Scientist: The target is a TRIM7-like E3 ubiquitin-protein ligase from Cryptodira, possibly a single domain of it. Its site is mostly loops, rich in tryptophans and acidic residues.

Target: WEKWKSQQPVEISSGLEEGIHIFMKKYTILKKTLQKFKDTLSSELEREWANVTLDPDTAHELLTLSEDGKTVSWGGWHVLPHNSKRFNLAPCVLGCEGFISGRHYWEVGDGGDWWAVGVARESVRREEWIRCDPEEGIWALSLHTNQDFAFTCPLTLSWSPKRIRVSLDYEGGQVAFFDANSWASIFTFPPASFAGERIFPFFWVHGDDSQLRLYP

Starting nanobody: QVQLVETGGGLVQAGGSLRLSCAASGRLSSLSIMAWFRQAPGTEREFVALITLGGSTHYADSVKGRFVISRDNDKNMAYLQMNSLKSEDTAIYYCGAQKKYSPRDPSTEEAYDYWGQGTQVTVSS

Modelled complex:
Amino acid sequence: WEKWKSQQPVEISSGLEEGIHIFMKKYTILKKTLQKFKDTLSSELEREWANVTLDPDTAHELLTLSEDGKTVSWGGWHVLPHNSKRFNLAPCVLGCEGFISGRHYWEVGDGGDWWAVGVARESVRREEWIRCDPEEGIWALSLHTNQDFAFTCPLTLSWSPKRIRVSLDYEGGQVAFFDANSWASIFTFPPASFAGERIFPFFWVHGDDSQLRLYP
Amino acid sequence: QVQLVETGGGLVQAGGSLRLSCAASGRLSSLSIMAWFRQAPGTEREFVALITLGGSTHYADSVKGRFVISRDNDKNMAYLQMNSLKSEDTAIYYCGAQKKYSPRDPSTEEAYDYWGQGTQVTVSS
């Protein structure tokens, strides 16, 4: 044991310098490889970012949409032409573009106390009261300060994230929600089959001081 | 406060018609949904029909095709035209209104902030 320690210093010093050099070279290569991998993933995620705009033809009569289609708010009564696509009872609106394939996400900023966000089937009922229920073709996460909304949209938050990421994986049948700032998972629905039906971004807004903003 | 008063109830023979009226004593233009419910003896109050501020309507299956709901926002009135009346339509009919939008299903009585006192409809065989 003691003889072993006394025999290392000179030759180990030379081999250590070579070993350190080799390690630093491999470490540099690893860092470059990880950075390239990170850049590739970031580029792929940017391609999946949907530019969602709100469809005024689907908007309930008490919703006000901004001209750029990026904001929906409660309030104001609108005299609107009859339209079979319009939600008649529930204060809902759909995104303009529906999806039949691929992976997509968009972000929604909190504006009030009474909202839900998610996705809906094209076949969702328009003329009747709806519930935020996958069996009715709606996968939604809500925030409300009143227990009465829980009868309509039972999947609800006890806190208010500043921005929510809604994620759709069409082939995987997955609808998931994330906190856009922390990247923490909020909720993931059990896998569903969309069966070739078009799936739209879905928004529900009601009550004073309630609005939602789309990002980008 | 909005007060609602129903009129137009009474006795009618089966197959006949009645028109119920609901007068509001407030600013009805701030009300999003008006509805009619009914309650027969020994039963819970049940949904009959509703109409939105924009004129969209929804009916219970038991009255669809026989009853017509309408509203006149300028006169603060809602109406229920009841045709082809049956003995099972015998009930007290109540007018309800929402002050503001409710997050509850508007076919449930919990969705309404204001109620009238009711008007009796009796359908004789």

How do they meet?

Colleague: The structures are computed, so every effect on binding is a prediction too. Numbering is sequential along each chain. The binder's CDR2 lies against target E61, W77, N88 and E128. In CDR3, Y101 nestles among target L62, W74 and P91, while positions 103 to 106 reach target W129, D148, F149 and T152.

Scientist: What does the binder candidate L53→I/Y101→W/D105→E/P106→R do?

Colleague: It is far less likely to bind, by the model, and has no reliable placement. Tryptophan lacks the hydroxyl through which Y101 presumably hydrogen-bonds to target L89's backbone, but any of these substitutions could be responsible.

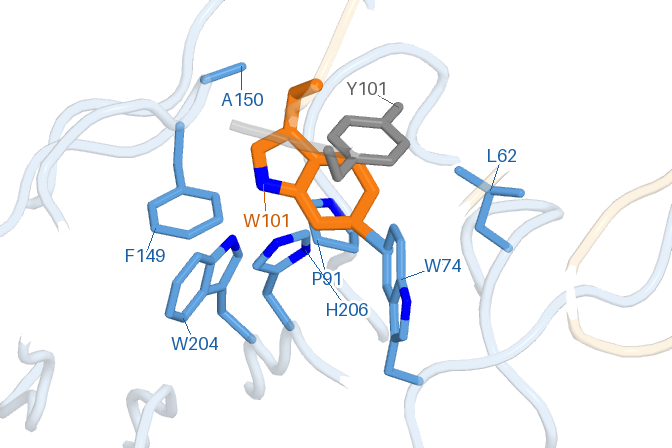
Y101→W near target L62, W74 and P91, with the old side chain gray, the new one orange and target residues blue. The close-ups each come from a single predicted structure, whose polar contacts are dashed; only those that persist from model to model count as bonds in the text.

Scientist: And L53→F/K100→G/P103→L/R104→L?

Colleague: Binding is predicted to be less likely. F53 still meets target W77, and G100 gives up only a glancing contact. L103 trades target D148, F149 and a backbone hydrogen bond to T152 for W114, N146 and H206, while L104 loses the salt bridge to D148.

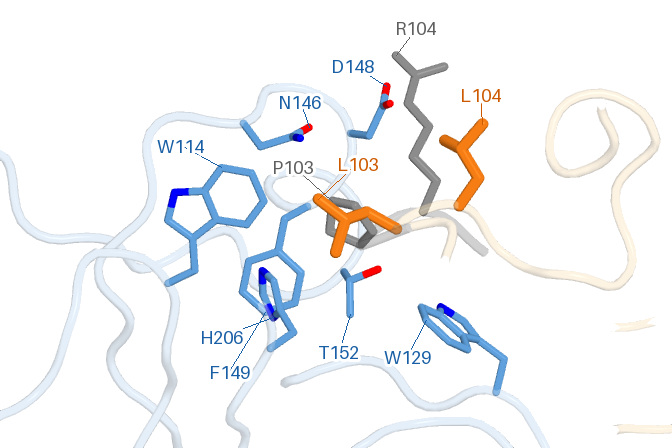
P103→L/R104→L near target W114, D148 and H206.

Scientist: What about R104→L alone?

Colleague: The model finds it about as likely to bind. Leucine still rests against target D148, so the salt bridge seems dispensable. The starting nanobody remains the working design.

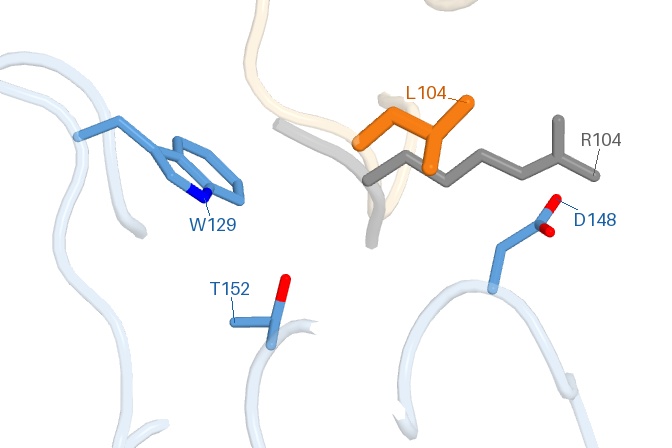
R104→L beside target D148.

Scientist: Next door, D105→L?

Colleague: Far less likely to bind, by the model. Aspartate lies against target W129, whereas similarly sized but uncharged leucine yields no dependable pose. That suggests polarity or charge matters here.

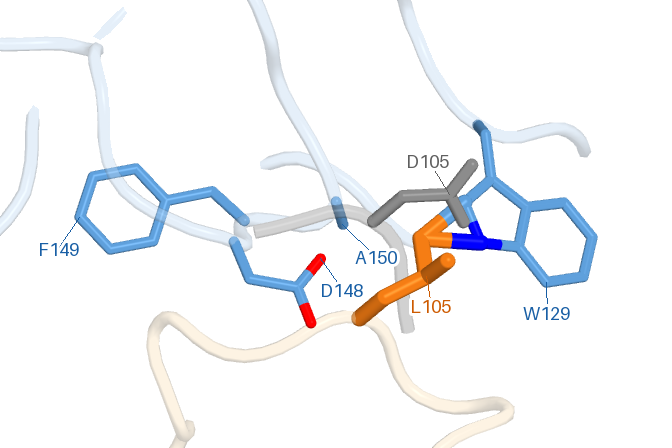
D105→L near target W129 and F149.

Scientist: How does L50→N/Y101→L/P103→K/R104→V fare?

Colleague: Predicted binding becomes much less likely, with no convincing arrangement. Removing the tyrosine ring beside target W74 and the rigid proline beside F149 may undermine CDR3, though the effects are entangled.

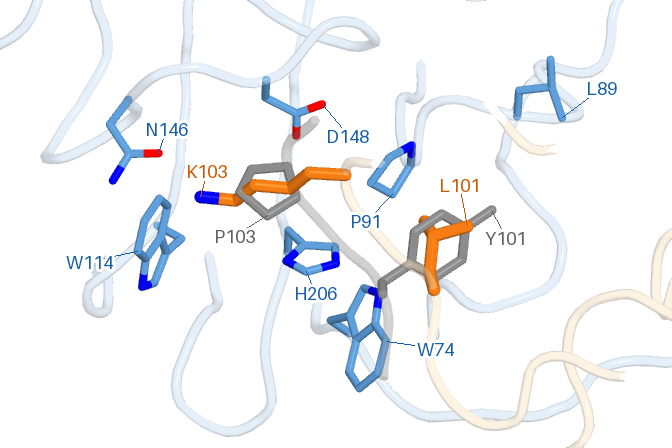
Y101→L/P103→K near target W74, P91 and W114.

Scientist: And L53→G/G55→L/H58→Y/R104→L?

Colleague: This candidate is more likely to bind, by the model, and becomes the working design. In CDR2, Y58 covers target L89, E127 and E128, where histidine reaches only E128. G53 nearly lets go of target W77, L55 makes no lasting contact, and L104 stays against D148.

Binder S56 exchanges packing on target N88 for a hydrogen bond to E61, binder L50 settles against target L89, and binder S30 gains a backbone hydrogen bond to target W77. Tyrosine's broader ring may help, but no CDR2 substitution is isolated.

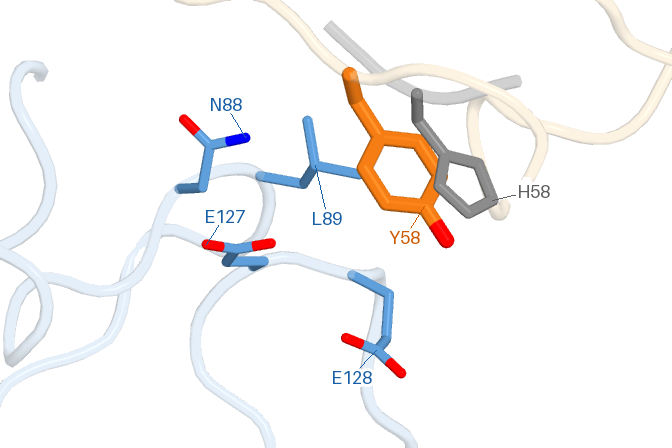
H58→Y near target L89, E127 and E128.

Scientist: From there, L31→S/S56→G/P103→L/L104→Y?

Colleague: The model makes binding far less likely. S31 in CDR1 gains contact with target L62 and W74, but G56 loses the E61 hydrogen bond. L103 meets target W114 and H206 without proline's bond to T152, and Y104 leaves D148, merely brushing W129. These losses plausibly outweigh the gain.

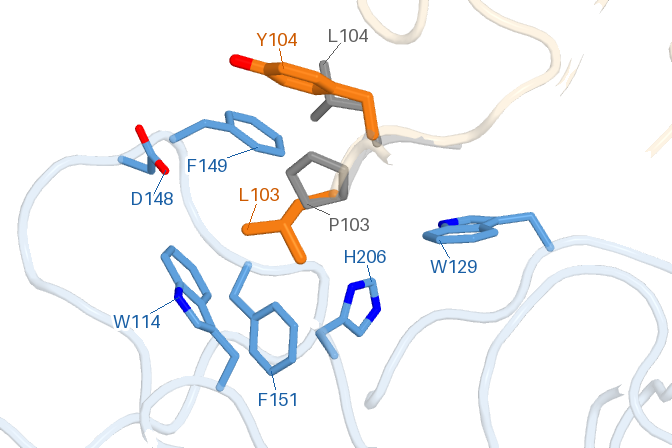
P103→L/L104→Y near target W114, W129 and H206.

Scientist: What of L31→S/K99→R/P103→L/D105→S?

Colleague: It is much less likely to bind, by the model, which cannot place it reliably. Binder L31 and K99 have little contact to lose, so suspicion falls on P103 and D105, which ordinarily meet target F149 and W129, respectively.

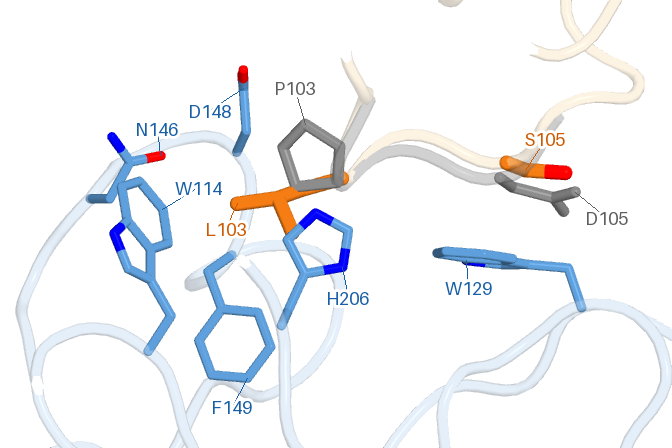
P103→L/D105→S near target W129, D148 and F149.

Scientist: In CDR1, S30→M?

Colleague: Binding is predicted to be more likely, so M30 joins the working design. A backbone hydrogen bond to target W77 gives way to packing, and binder Y101 now meets W77 too. Flexible, nonpolar methionine probably suits that broad indole ring.

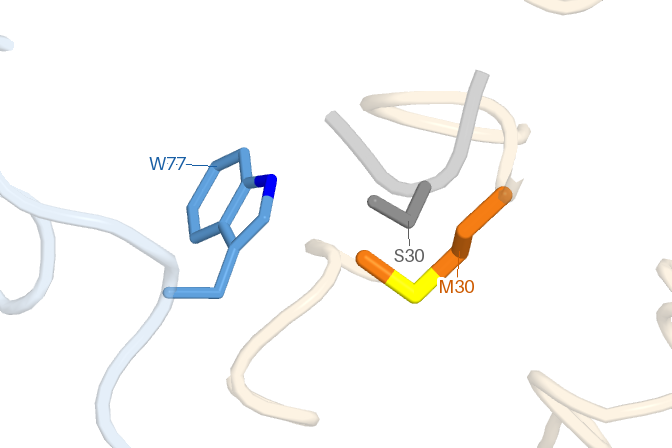
S30→M beside target W77.

Scientist: Back in CDR3, D105→I?

Colleague: By the model, it is far less likely to bind. Isoleucine keeps target W129 and adds F149, yet binder I33, L50 and T57 lose their respective contacts with target W77, L89 and N88. Aspartate may support a loop shape that seats the whole nanobody.

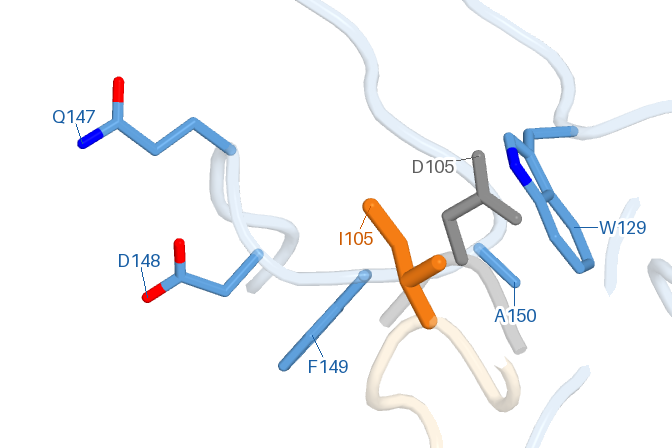
D105→I near target W129 and F149.

Scientist: And the small, polar D105→S?

Colleague: That also leaves predicted binding far less likely, with no trustworthy pose to show what happens at target W129. Since serine, leucine and isoleucine all fall short, the carboxylate itself probably matters.

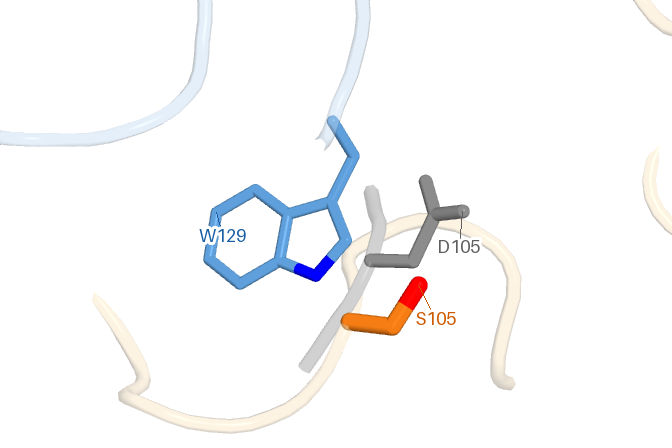
D105→S beside target W129.

Scientist: What happens with G53→R in CDR2?

Colleague: The model rates it much less likely to bind. Arginine lies against target W77, which glycine only grazes, but binder I33 and T52 lose that ring. Binder S56 swaps its hydrogen bond to target E61 for contact with N88. The long side chain seems to displace its neighbours.

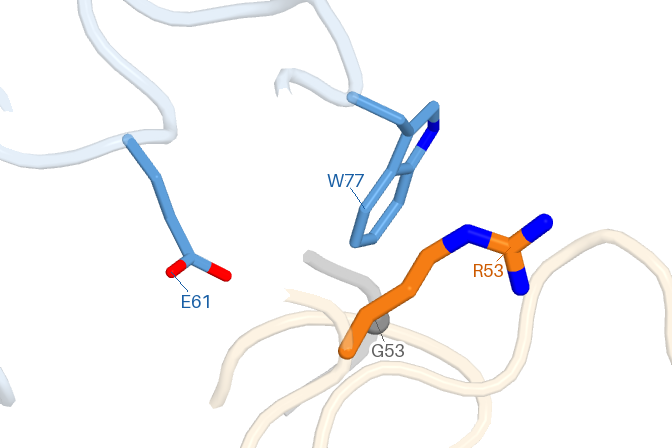
G53→R near target E61 and W77.

Scientist: And S32→A in CDR1?

Colleague: Less likely to bind, by the model. Alanine sits more firmly against target W77 than serine does, but binder I33 loses its contact there, apparently a poor trade.

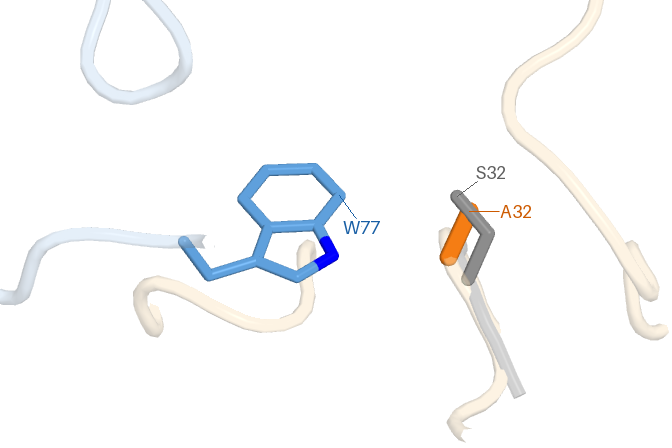
S32→A beside target W77.

Scientist: How about M30→S/G53→R/L55→G/Y58→H?

Colleague: Binding comes out far less likely in the model. S30 only skims target W77, H58 loses target L89 and E127, and position 55 stays uninvolved. R53 meets W77 with the same neighbouring losses as before, and alone suffices for a large setback. New contacts, including a salt bridge from binder K100 to target D208, do not compensate.

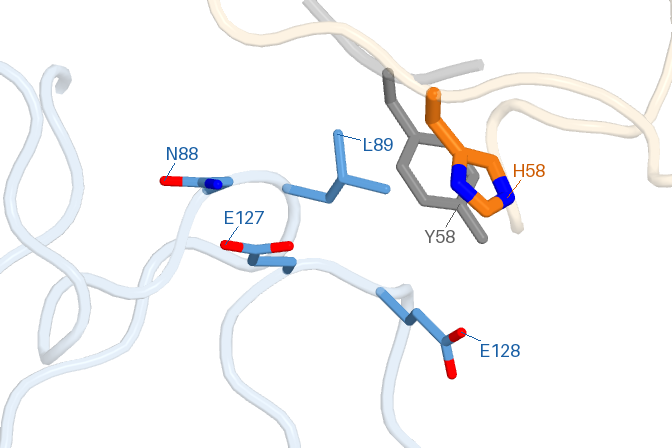
Y58→H near target L89, E127 and E128.

Scientist: And Y58→F/Y101→E/L104→V/D105→S?

Colleague: It is predicted to be far less likely to bind, and no credible pose emerges. Glutamate would put charge into Y101's largely nonpolar pocket, but D105→S is damaging by itself, so the others cannot be judged.

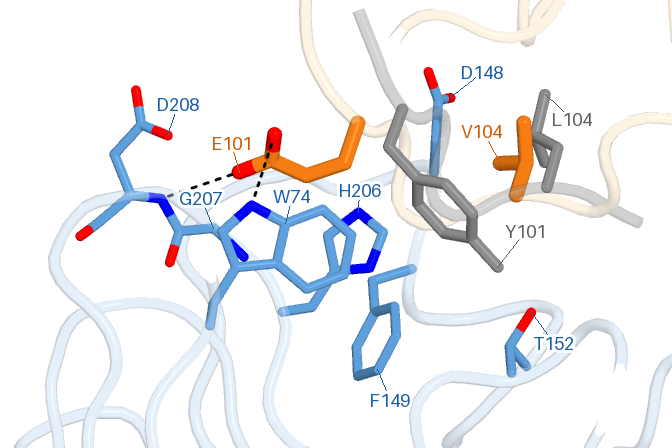
Y101→E/L104→V near target W74, D148 and H206.

Scientist: Which design comes out best overall?

Colleague: The one carrying S30→M/L53→G/G55→L/H58→Y/R104→L. By the model, it is far more likely to bind than the start, with moderate confidence in its interface.

Final nanobody: QVQLVETGGGLVQAGGSLRLSCAASGRLSMLSIMAWFRQAPGTEREFVALITGGLSTYYADSVKGRFVISRDNDKNMAYLQMNSLKSEDTAIYYCGAQKKYSPLDPSTEEAYDYWGQGTQVTVSS

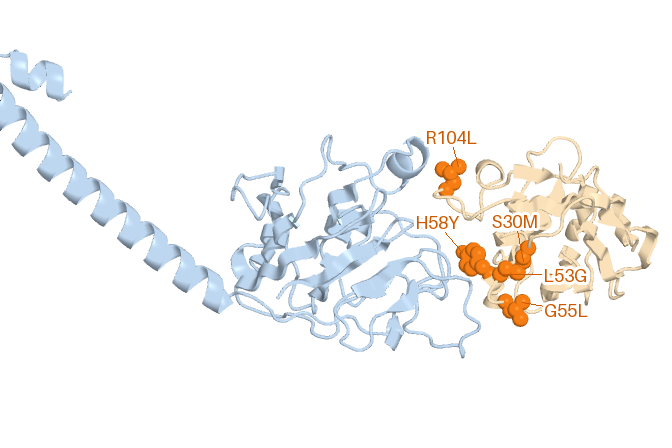
The final complex, with the target pale blue, the binder pale orange and side chains that differ from the start as orange spheres.

Scientist: So what does this target want?

Colleague: The predictions favor surrounding target W77 with binder M30, I33 and T52, with T52 and S56 offering hydroxyls to target E61. They favor tyrosine at binder 58, across target L89, E127 and E128, and at 101, among target L62, W74 and P91. Binder prolines 103 and 106 fit against target F149 and W129, respectively, although these tyrosines and prolines only ever change alongside other residues.

Keep aspartate at binder 105, while 104 accepts arginine or leucine. Avoid arginine at 53, alanine at 32, and more generally any new contact that costs the existing packing around target W77.